# A minibinder against a RelE/ParE family toxin

The surface covered by the starting binder consisted mainly of the target's first strand, the helix that follows it and the neighbouring strands. The target was a type II toxin-antitoxin system RelE/ParE family toxin from the Rhizobium/Agrobacterium group, and the binder was a 71-residue miniprotein.

Target sequence: MKKVRVSTMAADYIRSERGYLTKFSIAAARELSRKLRNAQMLLRRHPEAGKVKPGSGGVRVLIVPPYVIEYEVHPDEIMILVIRHGRQEERHEEDEDWFED

Starting binder sequence: MSEKEKRLKKVMTKIGKKNKFKNPEKSAEKGIKKLKKEYGEDYTKEEAGKVIREILRENSISLEDLEKDLQ

Predicted complex (target, then binder):
Amino acid sequence: MKKVRVSTMAADYIRSERGYLTKFSIAAARELSRKLRNAQMLLRRHPEAGKVKPGSGGVRVLIVPPYVIEYEVHPDEIMILVIRHGRQEERHEEDEDWFED
Amino acid sequence: MSEKEKRLKKVMTKIGKKNKFKNPEKSAEKGIKKLKKEYGEDYTKEEAGKVIREILRENSISLEDLEKDLQ
Repeated sequence: MKKVRVSTMAADYIRSERGYLTKFSIAAARELSRKLRNAQMLLRRHPEAGKVKPGSGGVRVLIVPPYVIEYEVHPDEIMILVIRHGRQEERHEEDEDWFED
Repeated sequence: MSEKEKRLKKVMTKIGKKNKFKNPEKSAEKGIKKLKKEYGEDYTKEEAGKVIREILRENSISLEDLEKDLQ
């Protein structure tokens, strides 16, 4: 059974998203946690469940609406690289990029 | 590692801290533009993408540790 690792950037996204959802509904925040738990269990049993991202050197994409999980499969682990909102739709809570312009 | 390579990784690390690499392809494009503007250096999307993945792999935690943080 493969271990699952998560980039700190994907982990930070999840922490922020859970905090954001909790402002509106604890049920929505719990649903996020449930979706992530189900997704990691799926990937441990079926590492190739996500589609290969063309030109990526082996990155796969699993869609867990409204989220997208990009990950790699290694012999002993699954590396979750990125978790994002589908199609890169902007949320009203923005990253710090705006402050540097 | 070369100075050119160090600058690529430094710029990409900064971009990733701000936008969490939500769209790695756009992050790569942003980094390439910044490096051209700031250092006059040209990088390919492939070079930037590889560095992004290296950064993400090097900076990771176990799922169990993340789950503890979410409780």

All structures and binding effects described here are model predictions, not experimental results.

At the outset, binder residues 59 to 63 ran along target residues 4 to 8, joined by backbone hydrogen bonds. On one side, the binder's helix 3 reached the target's E72 and L81. On the other, its helix 4 lay against the target's A11, I14, R15 and R18. A script generated each candidate from the current lead, the best design so far, and a candidate that did not improve on it was dropped.

## The flanks of the strand and helix 1

The first candidate combined K to L at position 20 with L to V at position 70, and was predicted to bind worse. The binder's loop residue K20 had rested against the target's D12, whereas leucine only grazed M9. In helix 4, valine kept the target's R15 and R18, adding a hydrogen bond from its backbone to R18, but no longer reached I14. The binder moved, touching the target's W98 and F99 and losing the salt bridge from its E25 to the target's K53. Either mutation could have been responsible.

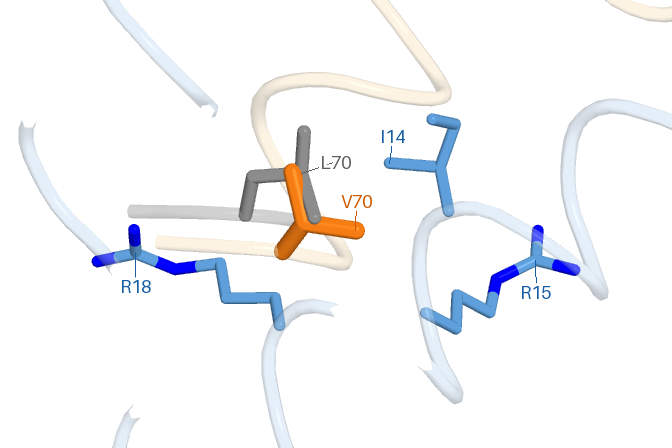
L to V at binder position 70 beside target I14, R15 and R18, with the old side chain in gray, the new one in orange and target residues in blue. Only one of the repeated predictions is pictured each time, with dashes for its possible hydrogen bonds; the text follows the consensus of the predictions, so the two can differ.

S to A at position 27, together with R to K at position 57, was predicted to weaken binding. Position 27, in helix 2, had no lasting contact in either form, and lysine in helix 3 preserved arginine's salt bridge to the target's E72. The binder's L63 lost touch with the target's V6, but the contacts offered no clear explanation.

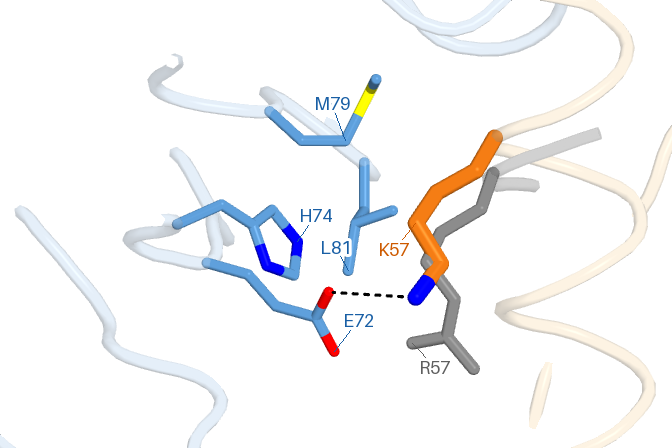
R to K at binder position 57, with target E72, H74, M79 and L81.

G to L at position 16, in helix 1, left predicted binding about the same. Glycine had brushed the target's M9, and leucine made no consistent contact. New contacts elsewhere, with the target's M9, H74 and W98, brought no net benefit.

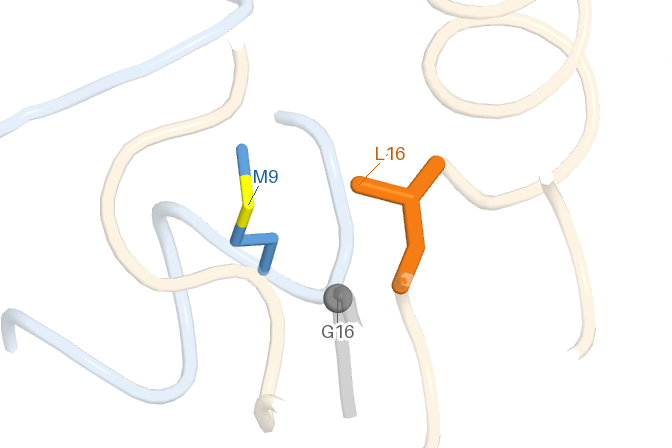
G to L at binder position 16, with target M9.

With G to A at position 16 and K to E at position 68, the modelled interface improved, and this candidate became the current lead. Neither new residue held a contact with the target. Instead the binder repositioned, and its R7 lay against W98 in the target's C-terminal tail, hydrogen bonding to the backbone of W98 and E100. The salt bridges to the target's K53 and E72 from binder E25 and R57 were lost, as was a backbone pairing between binder N59 and target T8. Alanine generally favors helices more than glycine does, but so does leucine, which had not helped. The effect was probably indirect and could not be assigned to either mutation.

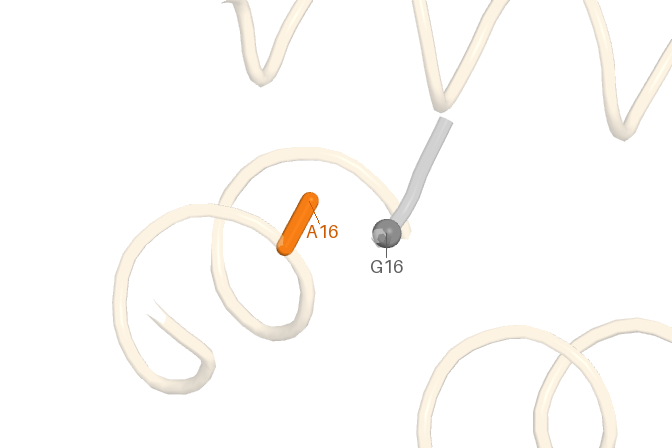
G to A at binder position 16, with the old binder superposed on the new pose and no target residue near enough to draw.

## The central strand and helix 3

R to K at position 53 with I to H at position 61 was predicted to destabilize the complex greatly, and the binder could no longer be placed reliably. In the current lead, R53 of helix 3 had formed a salt bridge with the target's E72, hydrogen bonded to the backbone of its S56 and leaned on its V59 and L81. The binder's I61 had paired with the backbone of target V6 while covering A11. Lysine offers fewer hydrogen bonds than arginine, and histidine is more polar than isoleucine, so either change might have hurt.

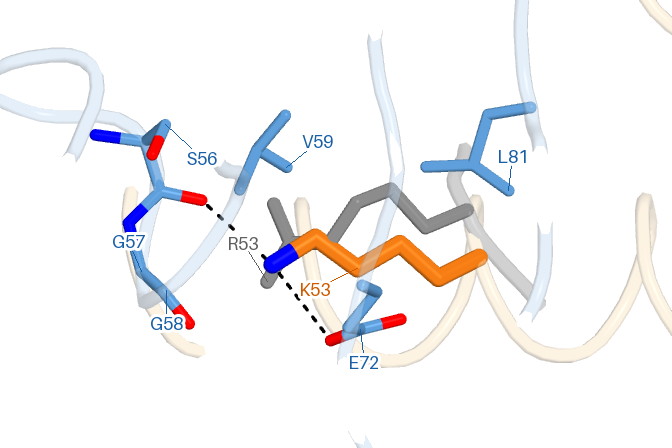
R to K at binder position 53, with target S56, V59, E72 and L81 among the residues shown.

S to G at position 60 was predicted on its own to weaken binding severely, again leaving no trustworthy binding mode. This strand serine had hydrogen bonded to the target's R5 through both backbone and side chain, and had touched M79. Glycine removes the side chain and makes a strand more flexible, which probably undermined the pairing.

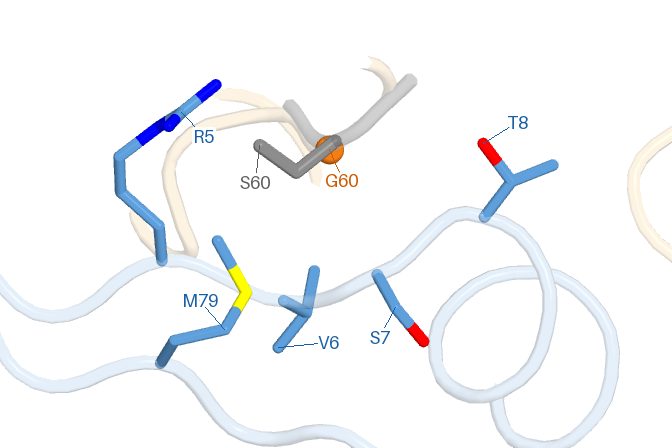
S to G at binder position 60, with target R5, V6, S7, T8 and M79.

The candidate carrying R to S at position 57 and I to L at position 61 was predicted to bind far worse. The binder's R57 had reached the target's H74, E77 and M79, with a hydrogen bond to H74 and a salt bridge to E77. The short serine retained only M79. Leucine kept the backbone bond to target V6 but lost A11, and binder L56 left target S7. Isoleucine's branching near the backbone suits a strand, so shape may have mattered as well as hydrophobicity, though the loss of arginine confounded the comparison.

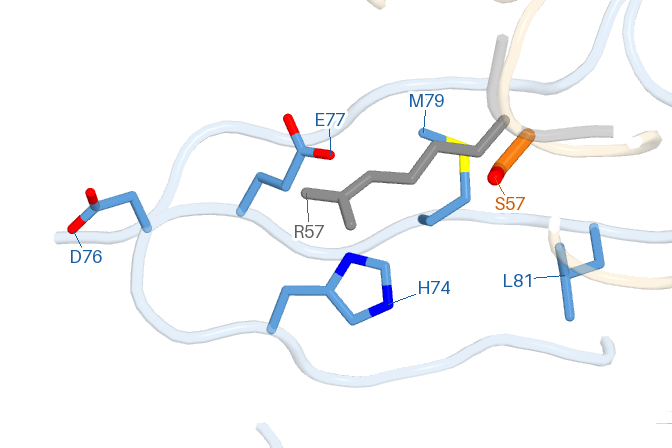
R to S at binder position 57, with target H74, D76, E77, M79 and L81.

The modelled interface deteriorated with A to L at position 48 and L to R at position 56, both in helix 3. The small A48 had touched the target's W98, and leucine did not. Arginine at 56 kept the target's L81 and formed a salt bridge with E72, but gave up S7. The binder shifted and its R7 lost the bonds to the tail, which the new salt bridge apparently could not offset.

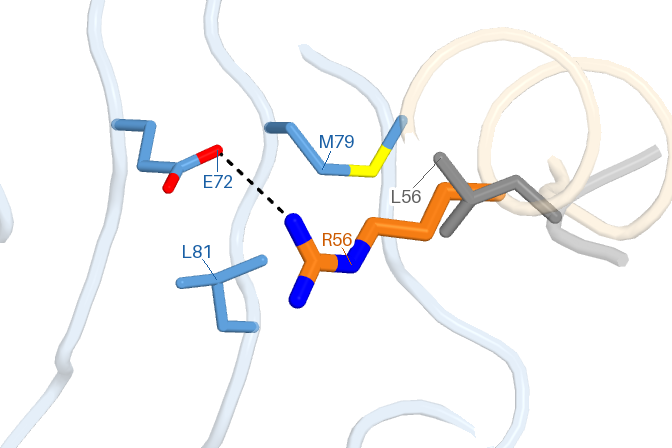
L to R at binder position 56, with target E72, M79 and L81 and the old binder superposed on the new pose.

## The loops and the ends of the strand

K to E at position 20 and Y to E at position 43 were together predicted to destabilize the complex markedly. The binder's K20 had touched the target's T8 and formed a salt bridge with D12, while its Y43 had rested on W98. Neither glutamate stayed in contact. The binder moved and its R7 released the tail, although its R57 regained target E72 and its N59 paired again with target T8. Since D12 and the tail are both acidic, charge repulsion was a plausible cause.

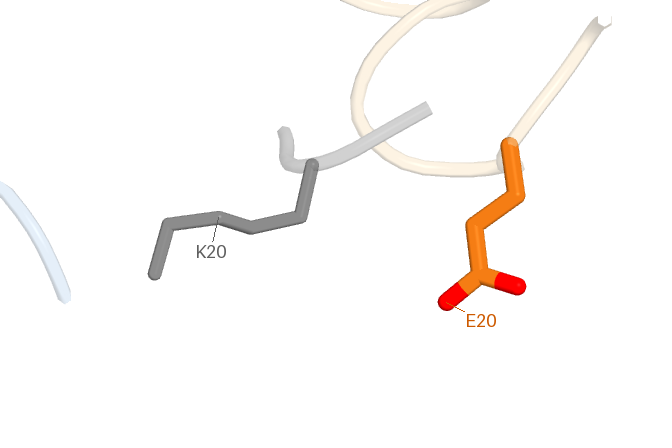
K to E at binder position 20, with the old binder superposed on the new pose and no target residue within drawing range.

K to L at position 45 with I to N at position 61 was predicted to bind much worse, and the binder's placement became uncertain. K45, in helix 3, had hydrogen bonded to the backbone of the target's D95 and lain against F99. A leucine side chain cannot donate that bond, and asparagine put a polar group where isoleucine had covered target A11. As with the earlier replacements of I61, a second mutation obscured the cause.

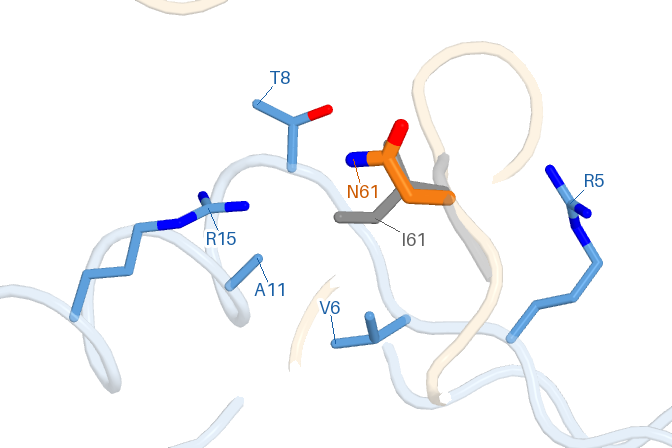
I to N at binder position 61, with target R5, V6, T8, A11 and R15.

Two mutations in helix 4, E to N at position 64 and L to T at position 70, were predicted to weaken binding substantially. Asparagine replaced faint contacts with the target's V4 and R44 by a hydrogen bond to Q40. Threonine, however, kept only R18 of the target's I14, R15 and R18. The binder's E67 gained a salt bridge to target R18, while its D69 lost the one to R15 and its L66 left V6. Valine at 70 had also missed I14, suggesting that leucine's reach was useful.

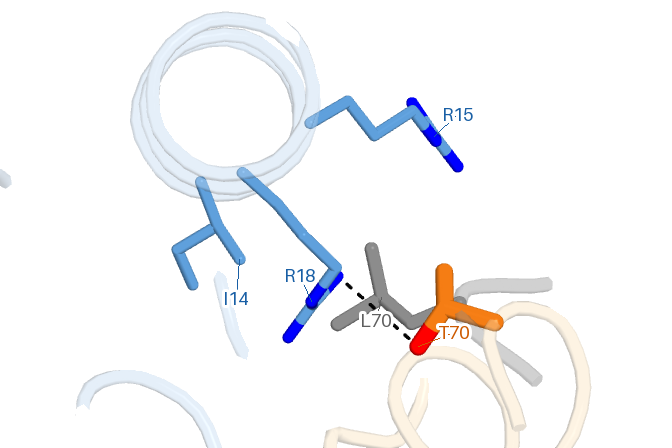
L to T at binder position 70, with target I14, R15 and R18.

With R to W at position 53 and E to T at position 64, the modelled interface deteriorated sharply, and no dependable arrangement emerged. The binder's E64 had been peripheral, so R53 was the likelier cause. Tryptophan cannot form a salt bridge with the target's E72, and the earlier lysine candidate hinted that charge alone might not suffice.

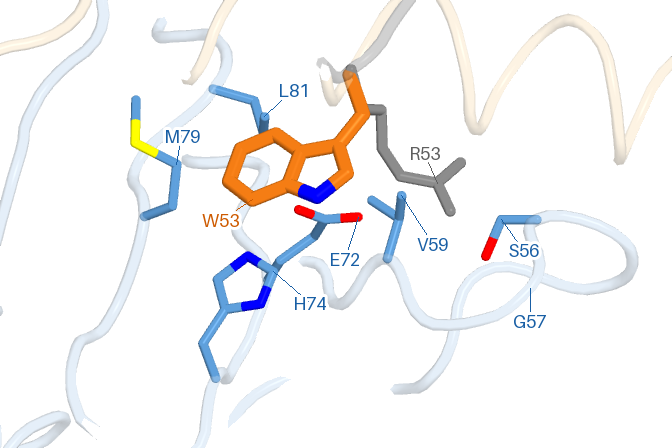
R to W at binder position 53, with the variant superposed on the earlier design's pose and target S56, V59, E72, H74, M79 and L81 among the residues shown.

N to F at position 19, at the end of helix 1, was predicted to bind worse. Asparagine had nestled against the target's T8 and M9 and hydrogen bonded to their backbone. Phenylalanine, with no polar side-chain group, merely skimmed T8. Despite new tail contacts from the binder's K45 and R53, its R7 and L8 lost target W98. The small amide seemed to help position the helix.

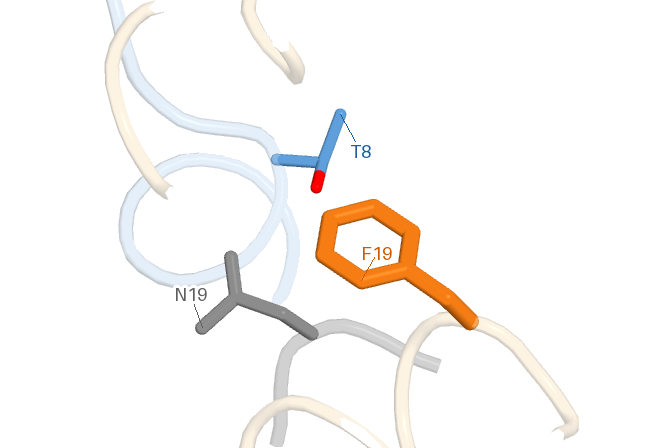
N to F at binder position 19, with target T8 and the old binder superposed on the new pose.

K to S at position 20 was predicted to destabilize the complex. Serine scarcely reached the target's D12, and both the salt bridge and the contact with T8 disappeared. The binder shifted, and its R7 again let go of the tail. This single mutation supported what the leucine and glutamate candidates had suggested, that a long, positive side chain suited this position.

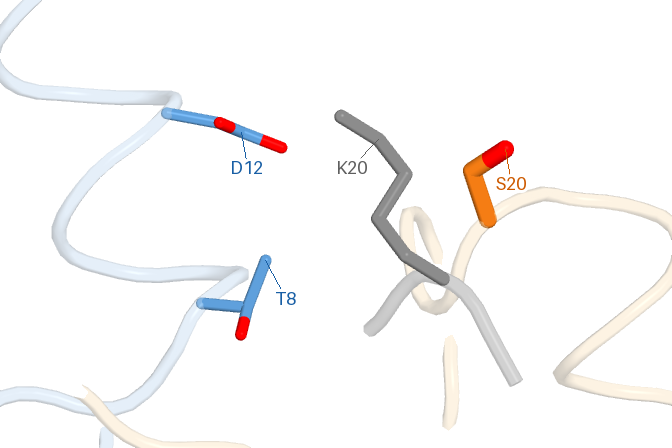
K to S at binder position 20, with target T8 and D12.

N to T at position 59, in the loop before the strand, was predicted to weaken binding greatly. The hydrogen bond from this residue's backbone to the target's T8 survived, so local contacts did not explain the result. The binder nevertheless moved, and its R7 lost target W98 and E100. Asparagine tolerates backbone conformations that threonine disfavors, and the loop may have needed one.

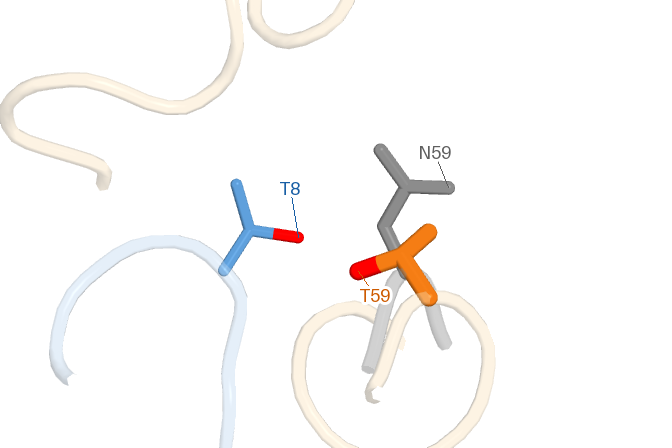
N to T at binder position 59, with target T8.

## Helix 4 and the loop before helix 3

D to S at position 69 was predicted to strengthen binding, and the candidate became the current lead. Aspartate's salt bridge to the target's R15 gave way to a hydrogen bond from serine. The binder's N59 recovered its backbone pairing with target T8, while its N19 lost side-chain contact with M9. An exposed salt bridge often contributes little, and the smaller residue may have let the strand settle.

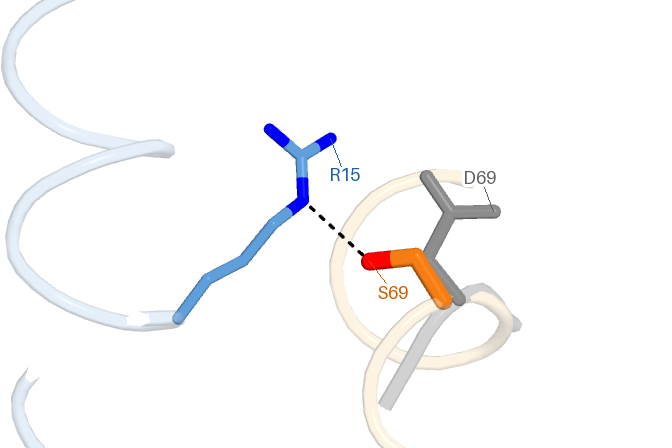
D to S at binder position 69, with target R15.

Y to F at position 43 with E to Q at position 67 was predicted to stabilize the complex, and both mutations were carried forward. Phenylalanine remained against the target's W98, indicating that this contact did not need tyrosine's hydroxyl. Glutamine rested on the target's R37, which glutamate had only grazed. The binder's L70 gained a hydrogen bond from its backbone to target R18, and its R57 switched salt-bridge partners from target D76 to E72, giving up a hydrogen bond to H74 and contact with E77. The share of each mutation was unknown.

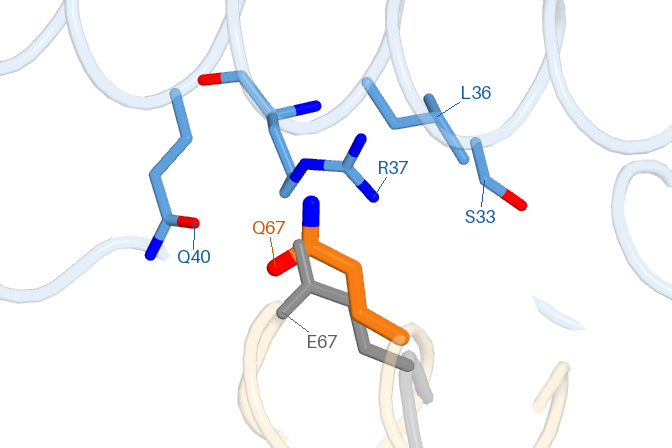
E to Q at binder position 67, with target S33, L36, R37 and Q40.

T to I at position 44 was predicted to bind far worse. Threonine had lightly touched the target's F99, and isoleucine made no regular contact. The tail contacts rearranged: binder K4 lost target W98 and F99, and binder R7 lost a salt bridge to D101. The binder's K10 gained target E96 and W98, but its E3 came close to the like charge of E96. Threonine just before a helix often caps it, so isoleucine may have unsettled the start of helix 3.

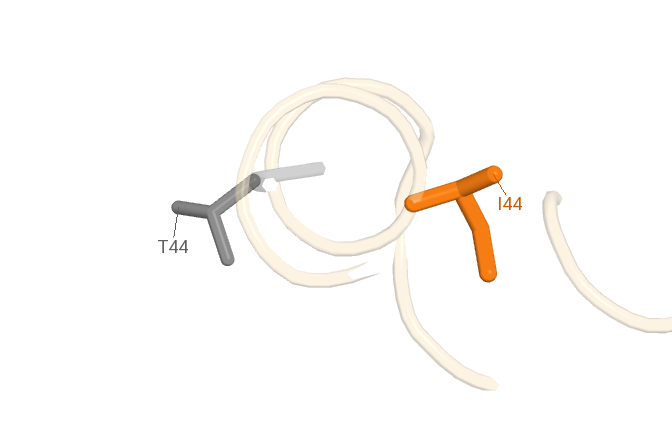
T to I at binder position 44, with the old binder superposed on the new pose and no target residue close enough to show.

## The resulting complex

The best design carried G to A at position 16, Y to F at position 43, E to Q at position 67, K to E at position 68 and D to S at position 69. It was predicted to bind far better than the starting design, with a confidently modelled interface.

Final binder sequence: MSEKEKRLKKVMTKIAKKNKFKNPEKSAEKGIKKLKKEYGEDFTKEEAGKVIREILRENSISLEDLQESLQ

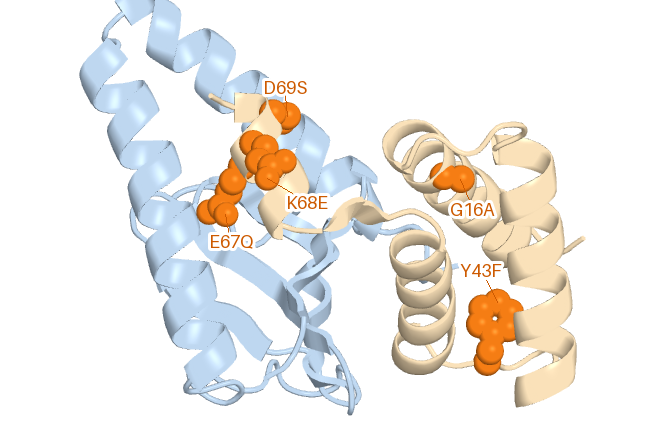
The whole final complex, with the target in pale blue, the binder in pale orange and side chains that differ from the start as orange spheres.

## What the target wants from a binder

The predictions favored a strand paired with target residues 4 to 8, with binder N59 leading into it, S60 bonding to target R5, I61 covering target A11 and L63 lying against target V4 and V6. Beside it, they favored binder L56 over the target's L81 and arginines at 53 and 57 near the target's E72. At the start of the target's first helix, binder N19 supplied hydrogen bonds and binder K20 a positive partner for D12. Further along, the target's I14 and R15 suited leucines at binder positions 66 and 70, with neutral polar residues at 67 and 69 facing its R37 and R15.

The target's acidic tail suited basic residues at binder positions 4, 7 and 45, with nonpolar L8, V11, F43 and A48 around its W98. Single mutations argued against glycine at 60, threonine at 59, phenylalanine at 19, serine at 20 and isoleucine at 44. Paired mutations argued less directly against replacing R53 or I61, shortening L70, or placing acids at 20 and 43. Overall, the predictions favored keeping both the strand pairing and the hold on the tail over adding isolated salt bridges.